The starting design is a nanobody that sits against a patch of helices and loops on a C-type cytochrome from Azoarcus taiwanensis. Structures and binding changes alike are computed, not measured, and reflect how a prediction model judges each variant's interface.

Target sequence: MIAVGLSLPAAQAAEWLPTVFTFGASSAVAADIAKGEELAPRCVACHGAGGNSTIPKYPRLCGQHEEYLLKSMLAFRDGQRDDPEMAPQVMIYEDEDLAGLAAYFAAQKCE

Starting design: QVQLQESGGGLVQPGGSLRLSCAASGTGARLNNAGWYRQAPGKERELVASITVGGSTYYAESVEGRFTISRDNVKNTLYLQMNSLKPEDTAMYYCRDAKSRSWGQGTQVTVSS

This is the structural model for those sequences.
């Protein structure tokens, strides 16, 4: 039983499963957590190592929901949230950089 | 798409002044949160000053009190007034629009006797 004529492009193997659409749809921009780790030291002066801020006006980022972190950083960069301290910190970053930072801090344990 | 063009750089003596401009253009181009960065040879690009769409400003410690960022939303243009220039201010100066993630081509500032 050889389905030789049945192998359409390999891309069809699992994509028709209807319930798979609800899984792992996290990215037009794939998060690169290693890139986030590389960039994270630039955040430490305000947010603490691993996002464990001890300065009351700077929120802790450790363990925060990844989607919230990304949404917030995009909002600061793009002018939806007007903050003279955070806007300049994220203005230099591309979407991929912010996605990586969000994934990195979401994975951190608060200490 | 936003295109950015810097101008106003040049050679100036220590203590002198320069005014940089960054004109934004392109279909639907409007400056968002915007800033000036600079890069000296062999160094990383660093933030000099930024201004939000709401007009809030931020300055690097090394330039605070000497530089002034401003914007003209009608002309869609970002400015940097640089006073009391020092040799340490010598760099290529770049304009950045945060939302479009656009950079300009840069304008050279050289402070030398």
């Amino acid at each position: 039983m050889i389905a030789v004529g049945l192998s359409l492009p390999a891309a069809q193997a699992a994509e028709w499963l209807p319930t798979v659409f609800t899984f792992g749809a996290s990215s037009a921009v794939a998060a690169d957590i290693a890139k986030g780790e590389e960039l994270a030291p630039r955040c430490v002066a305000c947010h603490g190592a691993g996002g464990n801020s001890t300065i009351p006006k700077y929120p802790r980022l450790c363990g925060q929901h990844e989607e919230y972190l990304l949404k917030s950083m995009l909002a600061f960069r793009d002018g939806q949230r007007d903050d003279p301290e955070m806007a300049p910190q994220v203005m230099i970053y591309e979407d991929e950089d912010l996605a990586g930072l969000a994934a990195y801090f979401a994975a951190q344990k608060c200490e | 798409q936003v295109q950015l063009q810097e101008s106003g750089g040049g050679l100036v003596q220590p203590g002198g002044s320069l005014r940089l401009s960054c004109a934004a253009s392109g279909t639907g181009a409007r400056l968002n949160n915007a800033g000036w960065y600079r890069q000296a040879p062999g160094k990383e690009r660093e933030l000099v000053a930024s201004i939000t769409v709401g007009g809030s400003t931020y300055y690097a410690e090394s330039v605070e009190g000497r530089f002034t960022i401003s914007r003209d939303n009608v002309k869609n243009t970002l400015y940097l007034q640089m006073n009391s220039l020092k040799p340490e201010d010598t760099a290529m100066y770049y304009c950045r629009d945060a939302k479009s993630r656009s950079w300009g081509q840069g304008t050279q500032v050289t402070v030398s006797s």

In CDR1, N32 hydrogen bonds to the backbone of target D78, and N33 to that of target F76 and R77. CDR2 lies along target D82, P84, P88 and M91, while framework residues Y37 and W103 cover target I92. From CDR3, R96 and R101 form salt bridges with target E94, and R101 also pairs with target D95.

The first design carries S50M, which is expected to help. In CDR2, serine touches only target M91, whereas methionine also reaches A87 and P88, so the longer nonpolar side chain probably covers this hydrophobic helix face better. This becomes the working design, the base for further mutations.

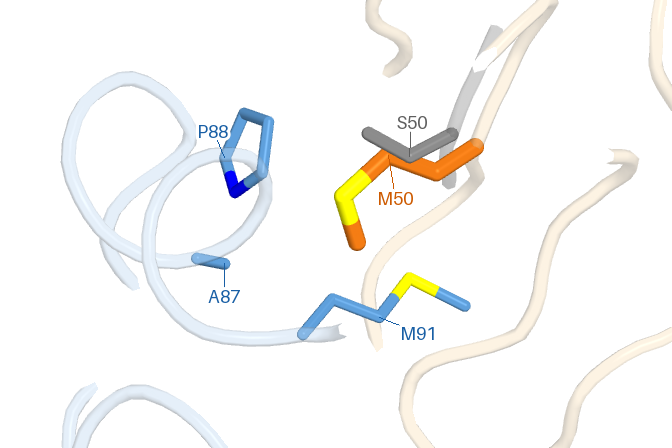
S50M beside target A87, P88 and M91, with the old side chain gray, the new one orange and target residues blue. Only one of the repeated predictions is pictured each time, with dashes for its possible hydrogen bonds; the text follows the consensus of the predictions, so the two can differ.

N33S/A98Q comes out far behind in the prediction. Binder N33 normally bonds to the target backbone and A98 rests on target R77, but the variant cannot be placed reliably, so its contacts offer no explanation.

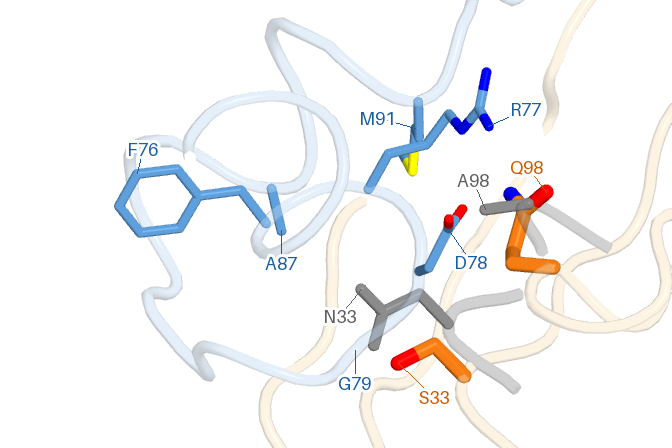
N33S/A98Q with target F76 to G79, A87 and M91.

With N33I/G54N, the modelled interface deteriorates sharply, and no dependable pose emerges. Isoleucine cannot make asparagine's side-chain hydrogen bonds, though replacing the CDR2 glycine that grazes target D82 may also contribute.

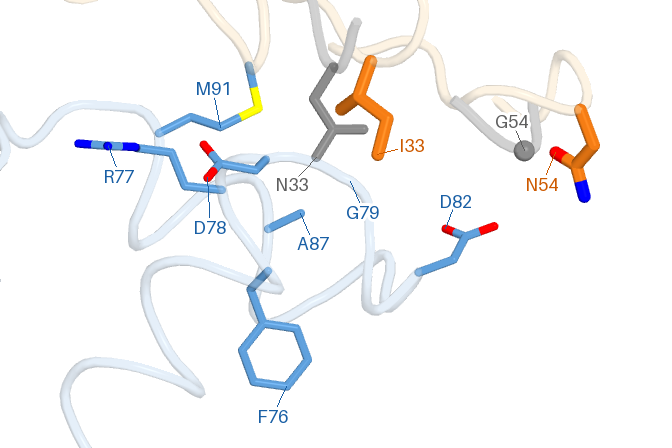
N33I/G54N near target F76, R77, D82 and M91.

The calculation strongly disfavors N33H/T52D, leaving the binder's placement uncertain. Besides changing N33, this design puts a negative charge where T52 hydrogen bonds to target D82, and the two acids may repel.

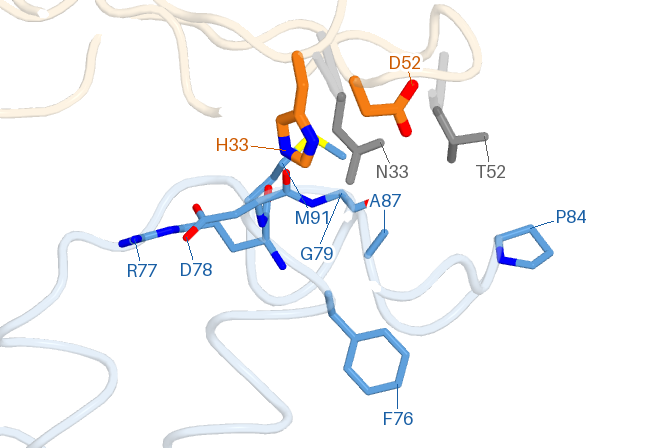
N33H/T52D among target F76, R77, P84 and M91.

For G35M/A98G, the predicted effect is positive. In CDR1, methionine packs against target M91, which glycine hardly reached, while position 98 in CDR3 eases off target R77. Binder N33 gains packing on target R77, D78 and M91, although N32 loses its hydrogen bond and some framework contacts lapse. Added nonpolar cover, extra room or both may be responsible. Both mutations join S50M in the working design.

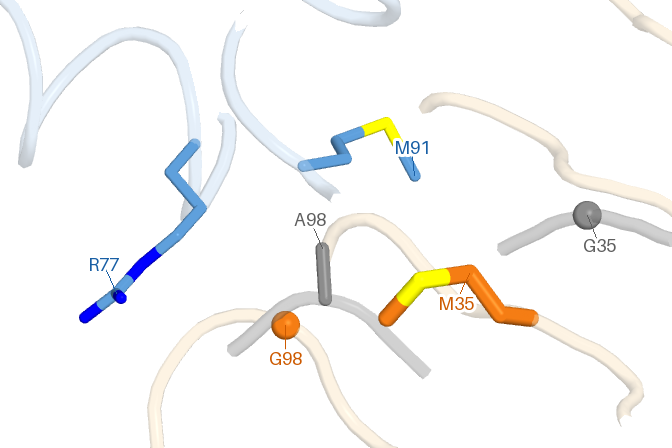
G35M/A98G beside target R77 and M91.

G54T leaves the prediction about level. Threonine packs against and hydrogen bonds to target D82, which glycine only skims, yet the added contacts bring no clear benefit. The working design keeps glycine.

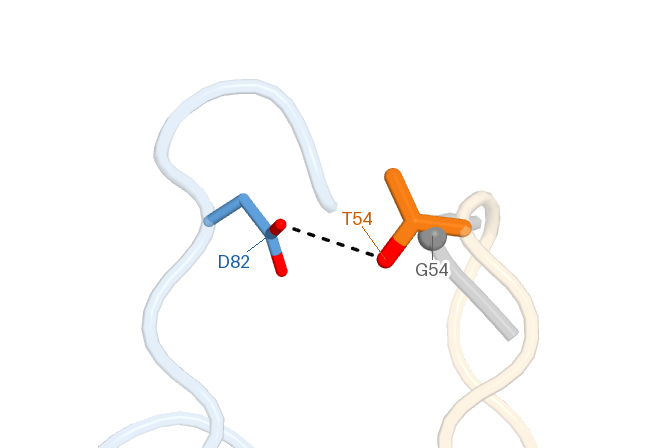
G54T next to target D82.

N33I on its own is expected to hurt badly, and yields no trustworthy pose. Isoleucine is close to asparagine in size but lacks its amide, suggesting that the hydrogen bonds to the backbone of target F76 and R77 anchor the binder.

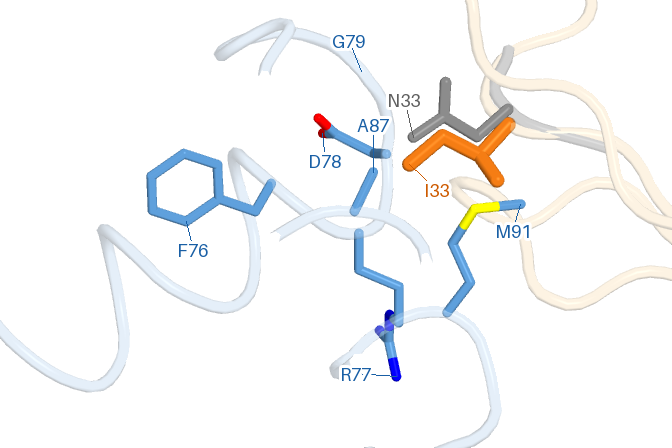
N33I laid onto the earlier design's pose, with target F76 to G79, A87 and M91.

S56A/Y58V comes out ahead in the prediction. Alanine settles against target P84, which serine scarcely touched. Valine gives up tyrosine's hydrogen bond to the P84 backbone but stays on target P88. Elsewhere, binder N32 regains its bond to target D78, T52 meets target P88, and the G54 backbone bonds to target D82, while N33 loses some packing. Small nonpolar side chains may let CDR2 fit the two prolines more closely. The pair enters the working design, with neither mutation tested alone.

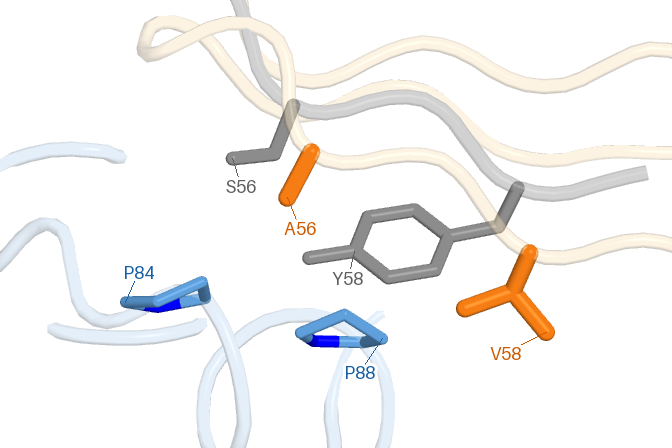
S56A/Y58V against target P84 and P88.

K99G/R101K is heavily disfavored by the calculation. Glycine gives up most of lysine's contact with target D78. Binder R101 lay against target R77, bonded to the backbone of M91 and Y93, and paired with E94, whereas its replacement makes only a salt bridge with target D95. Positive charge alone may not substitute for arginine's branched hydrogen-bonding group, but either mutation could account for the decline.

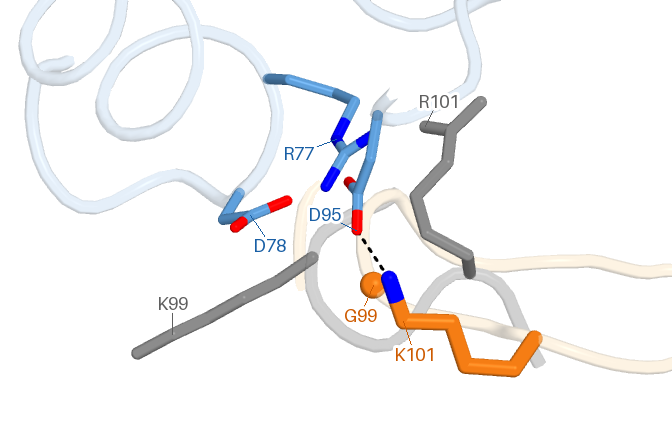
K99G/R101K with target R77, D78 and D95, the old binder laid onto the new pose.

The predicted effect of N33G/T52P is strongly negative, with no reliable placement on the target. Glycine removes the amide that bonds to target F76 and R77, and proline may distort CDR2 where threonine touched target P88.

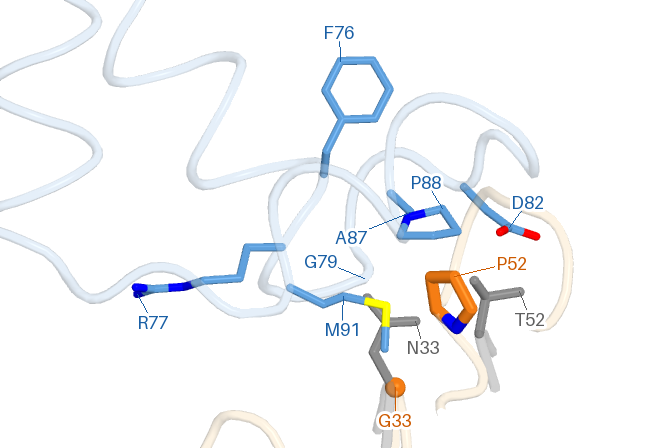
N33G/T52P laid onto the earlier design's pose, near target F76, R77, D82, P88 and M91.

N32Y/R96Y falls far behind the working design in the prediction. The original residues supply a hydrogen bond to the backbone of target D78 and a salt bridge with target E94. The new pose is too uncertain to read, but lost charge and added aromatic bulk are both plausible causes.

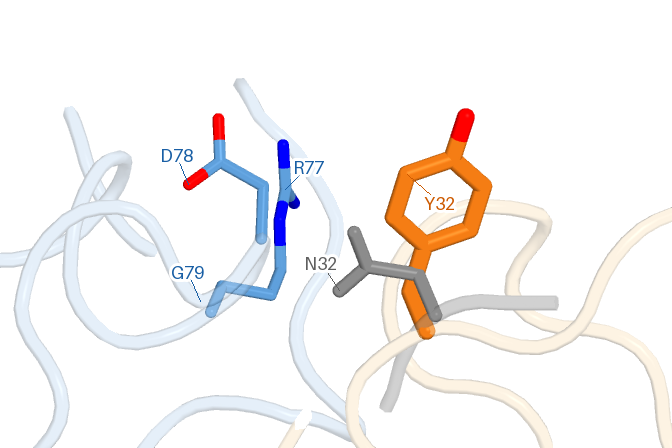
N32Y beside target R77, D78 and G79.

Under V53L/G98D, the modelled interface deteriorates greatly. Leucine contacts target G79 where valine contacted D82, and aspartate presses on target R77 where glycine left room. Binder L47, G54 and K99 lose their contacts with target I92, D82 and D78, respectively. An acid so near target D78 may be unwelcome, or the larger side chains may shift the binder.

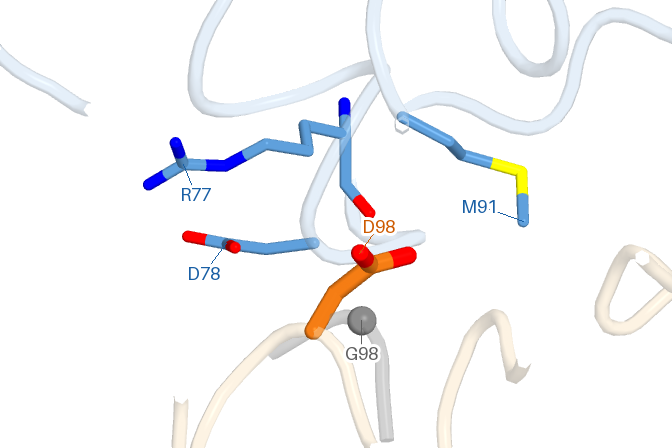
G98D with target R77, D78 and M91.

G54L/G98S is expected to hurt, though less severely. Leucine trades glycine's backbone hydrogen bond to target D82 for packing, and serine adds a bond to the backbone of target R77. Meanwhile, binder N32 loses its bond to target D78 and V53 leaves target D82, so filling these glycine sites seems to cost their neighbors.

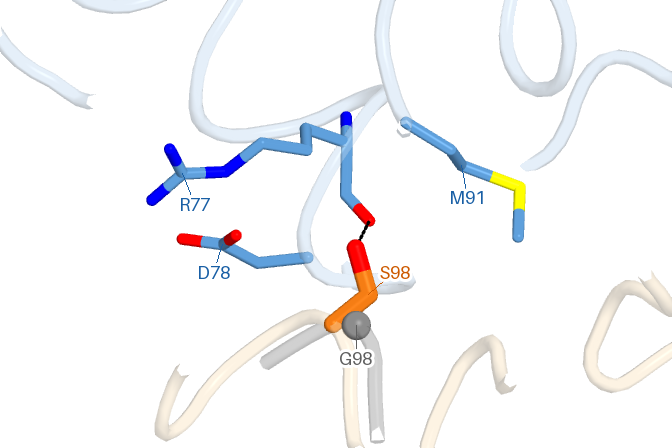
G98S with target R77, D78 and M91.

N33H/K99W has a large negative predicted effect. Histidine keeps the backbone bond to target F76 but not the one to R77. Tryptophan lies on target D78 and Q80, without lysine's charge to complement the acid, and binder R101 loses its salt bridge with target E94. The extra packing apparently cannot repay these polar losses.

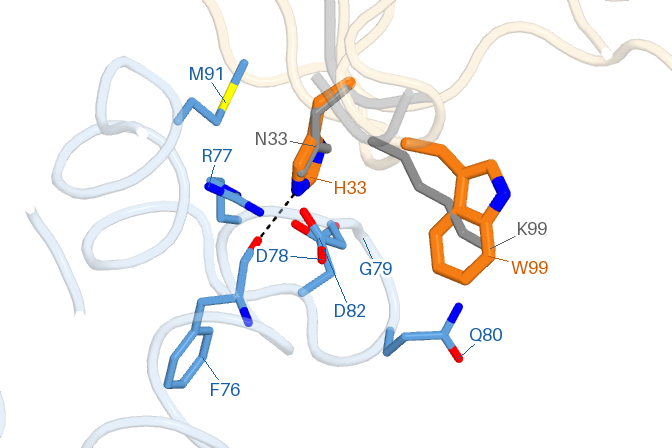
N33H/K99W among target F76 to Q80, D82 and M91.

N32L/N33W is strongly disfavored by the calculation. Leucine drops the bond to target D78 and finds no stable contact, while tryptophan bonds to the backbone of target R77 but not F76. Binder G54, A56 and K99 also lose contacts, perhaps because the large ring displaces the loops.

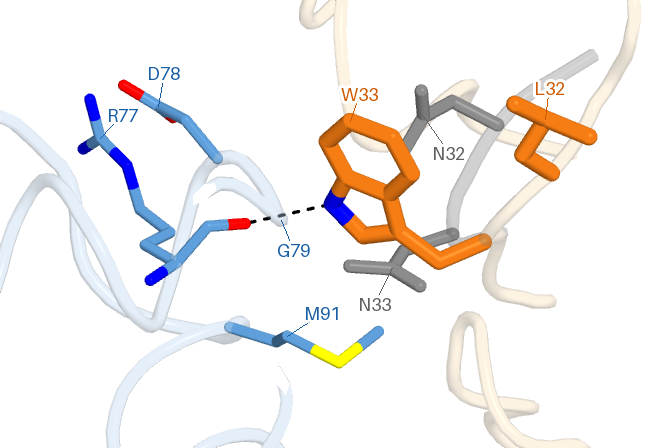
N32L/N33W with target R77, D78, G79 and M91, the old binder laid onto the new pose.

T52Y/K99R comes out far behind in the prediction. Tyrosine extends threonine's contact with target P88 to M91, and arginine rests on target D78 as lysine did. However, binder L47, G54 and A56 lose their contacts with target I92, D82 and P84, respectively. Crowding by tyrosine is a plausible reason, although it is not tested alone.

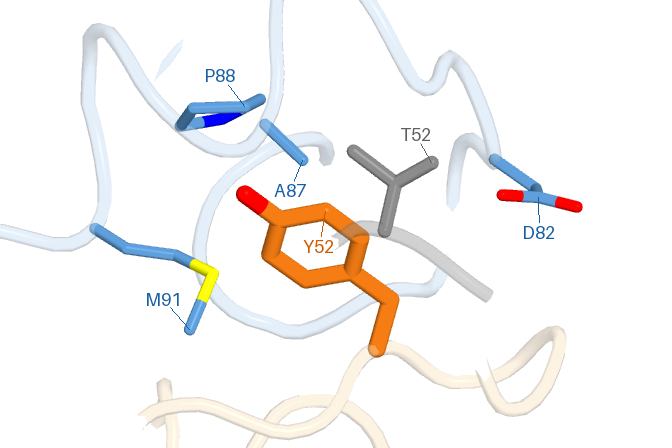
T52Y beside target D82, A87, P88 and M91.

The best design overall is G35M/S50M/S56A/Y58V/A98G, which has a confidently modelled interface and comes out far ahead of the start in the prediction.

Final design: QVQLQESGGGLVQPGGSLRLSCAASGTGARLNNAMWYRQAPGKERELVAMITVGGATVYAESVEGRFTISRDNVKNTLYLQMNSLKPEDTAMYYCRDGKSRSWGQGTQVTVSS

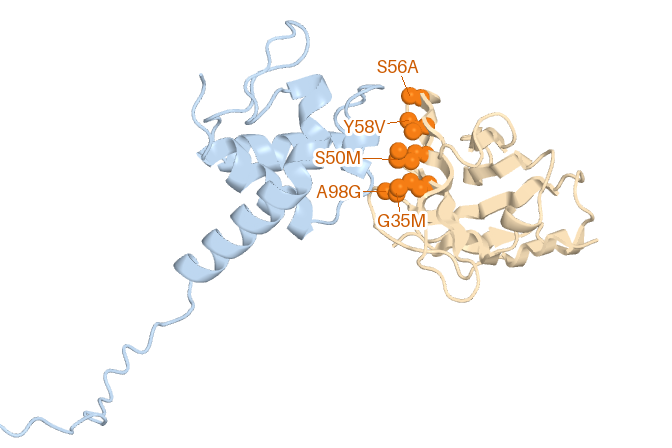
The final complex, with the target pale blue, the binder pale orange and side chains that differ from the start as orange spheres.

Against this target, the predictions favor nonpolar cover flanked by specific polar contacts. Methionines at binder positions 35 and 50, together with framework L47, cover target P88, M91 and I92, while compact T52, A56 and V58 fit against target P84 and P88. On the polar side, they favor asparagine at 33 for bonding to the backbone of target F76 and R77, since every design that replaces it falls far behind. They also favor keeping binder N32 and K99 at target D78, and R96 and R101 at target E94, although that evidence comes only from paired mutations.

Glycine is the favored choice at binder position 98 and is sufficient at 54, where threonine is tolerated. The predictions argue against replacing N33 and, less conclusively, against aromatic bulk at 32 or 52, acids facing target D78 or D82, and loss of the CDR3 arginines. A new contact tends not to help the modelled interface when existing polar contacts are lost without replacement.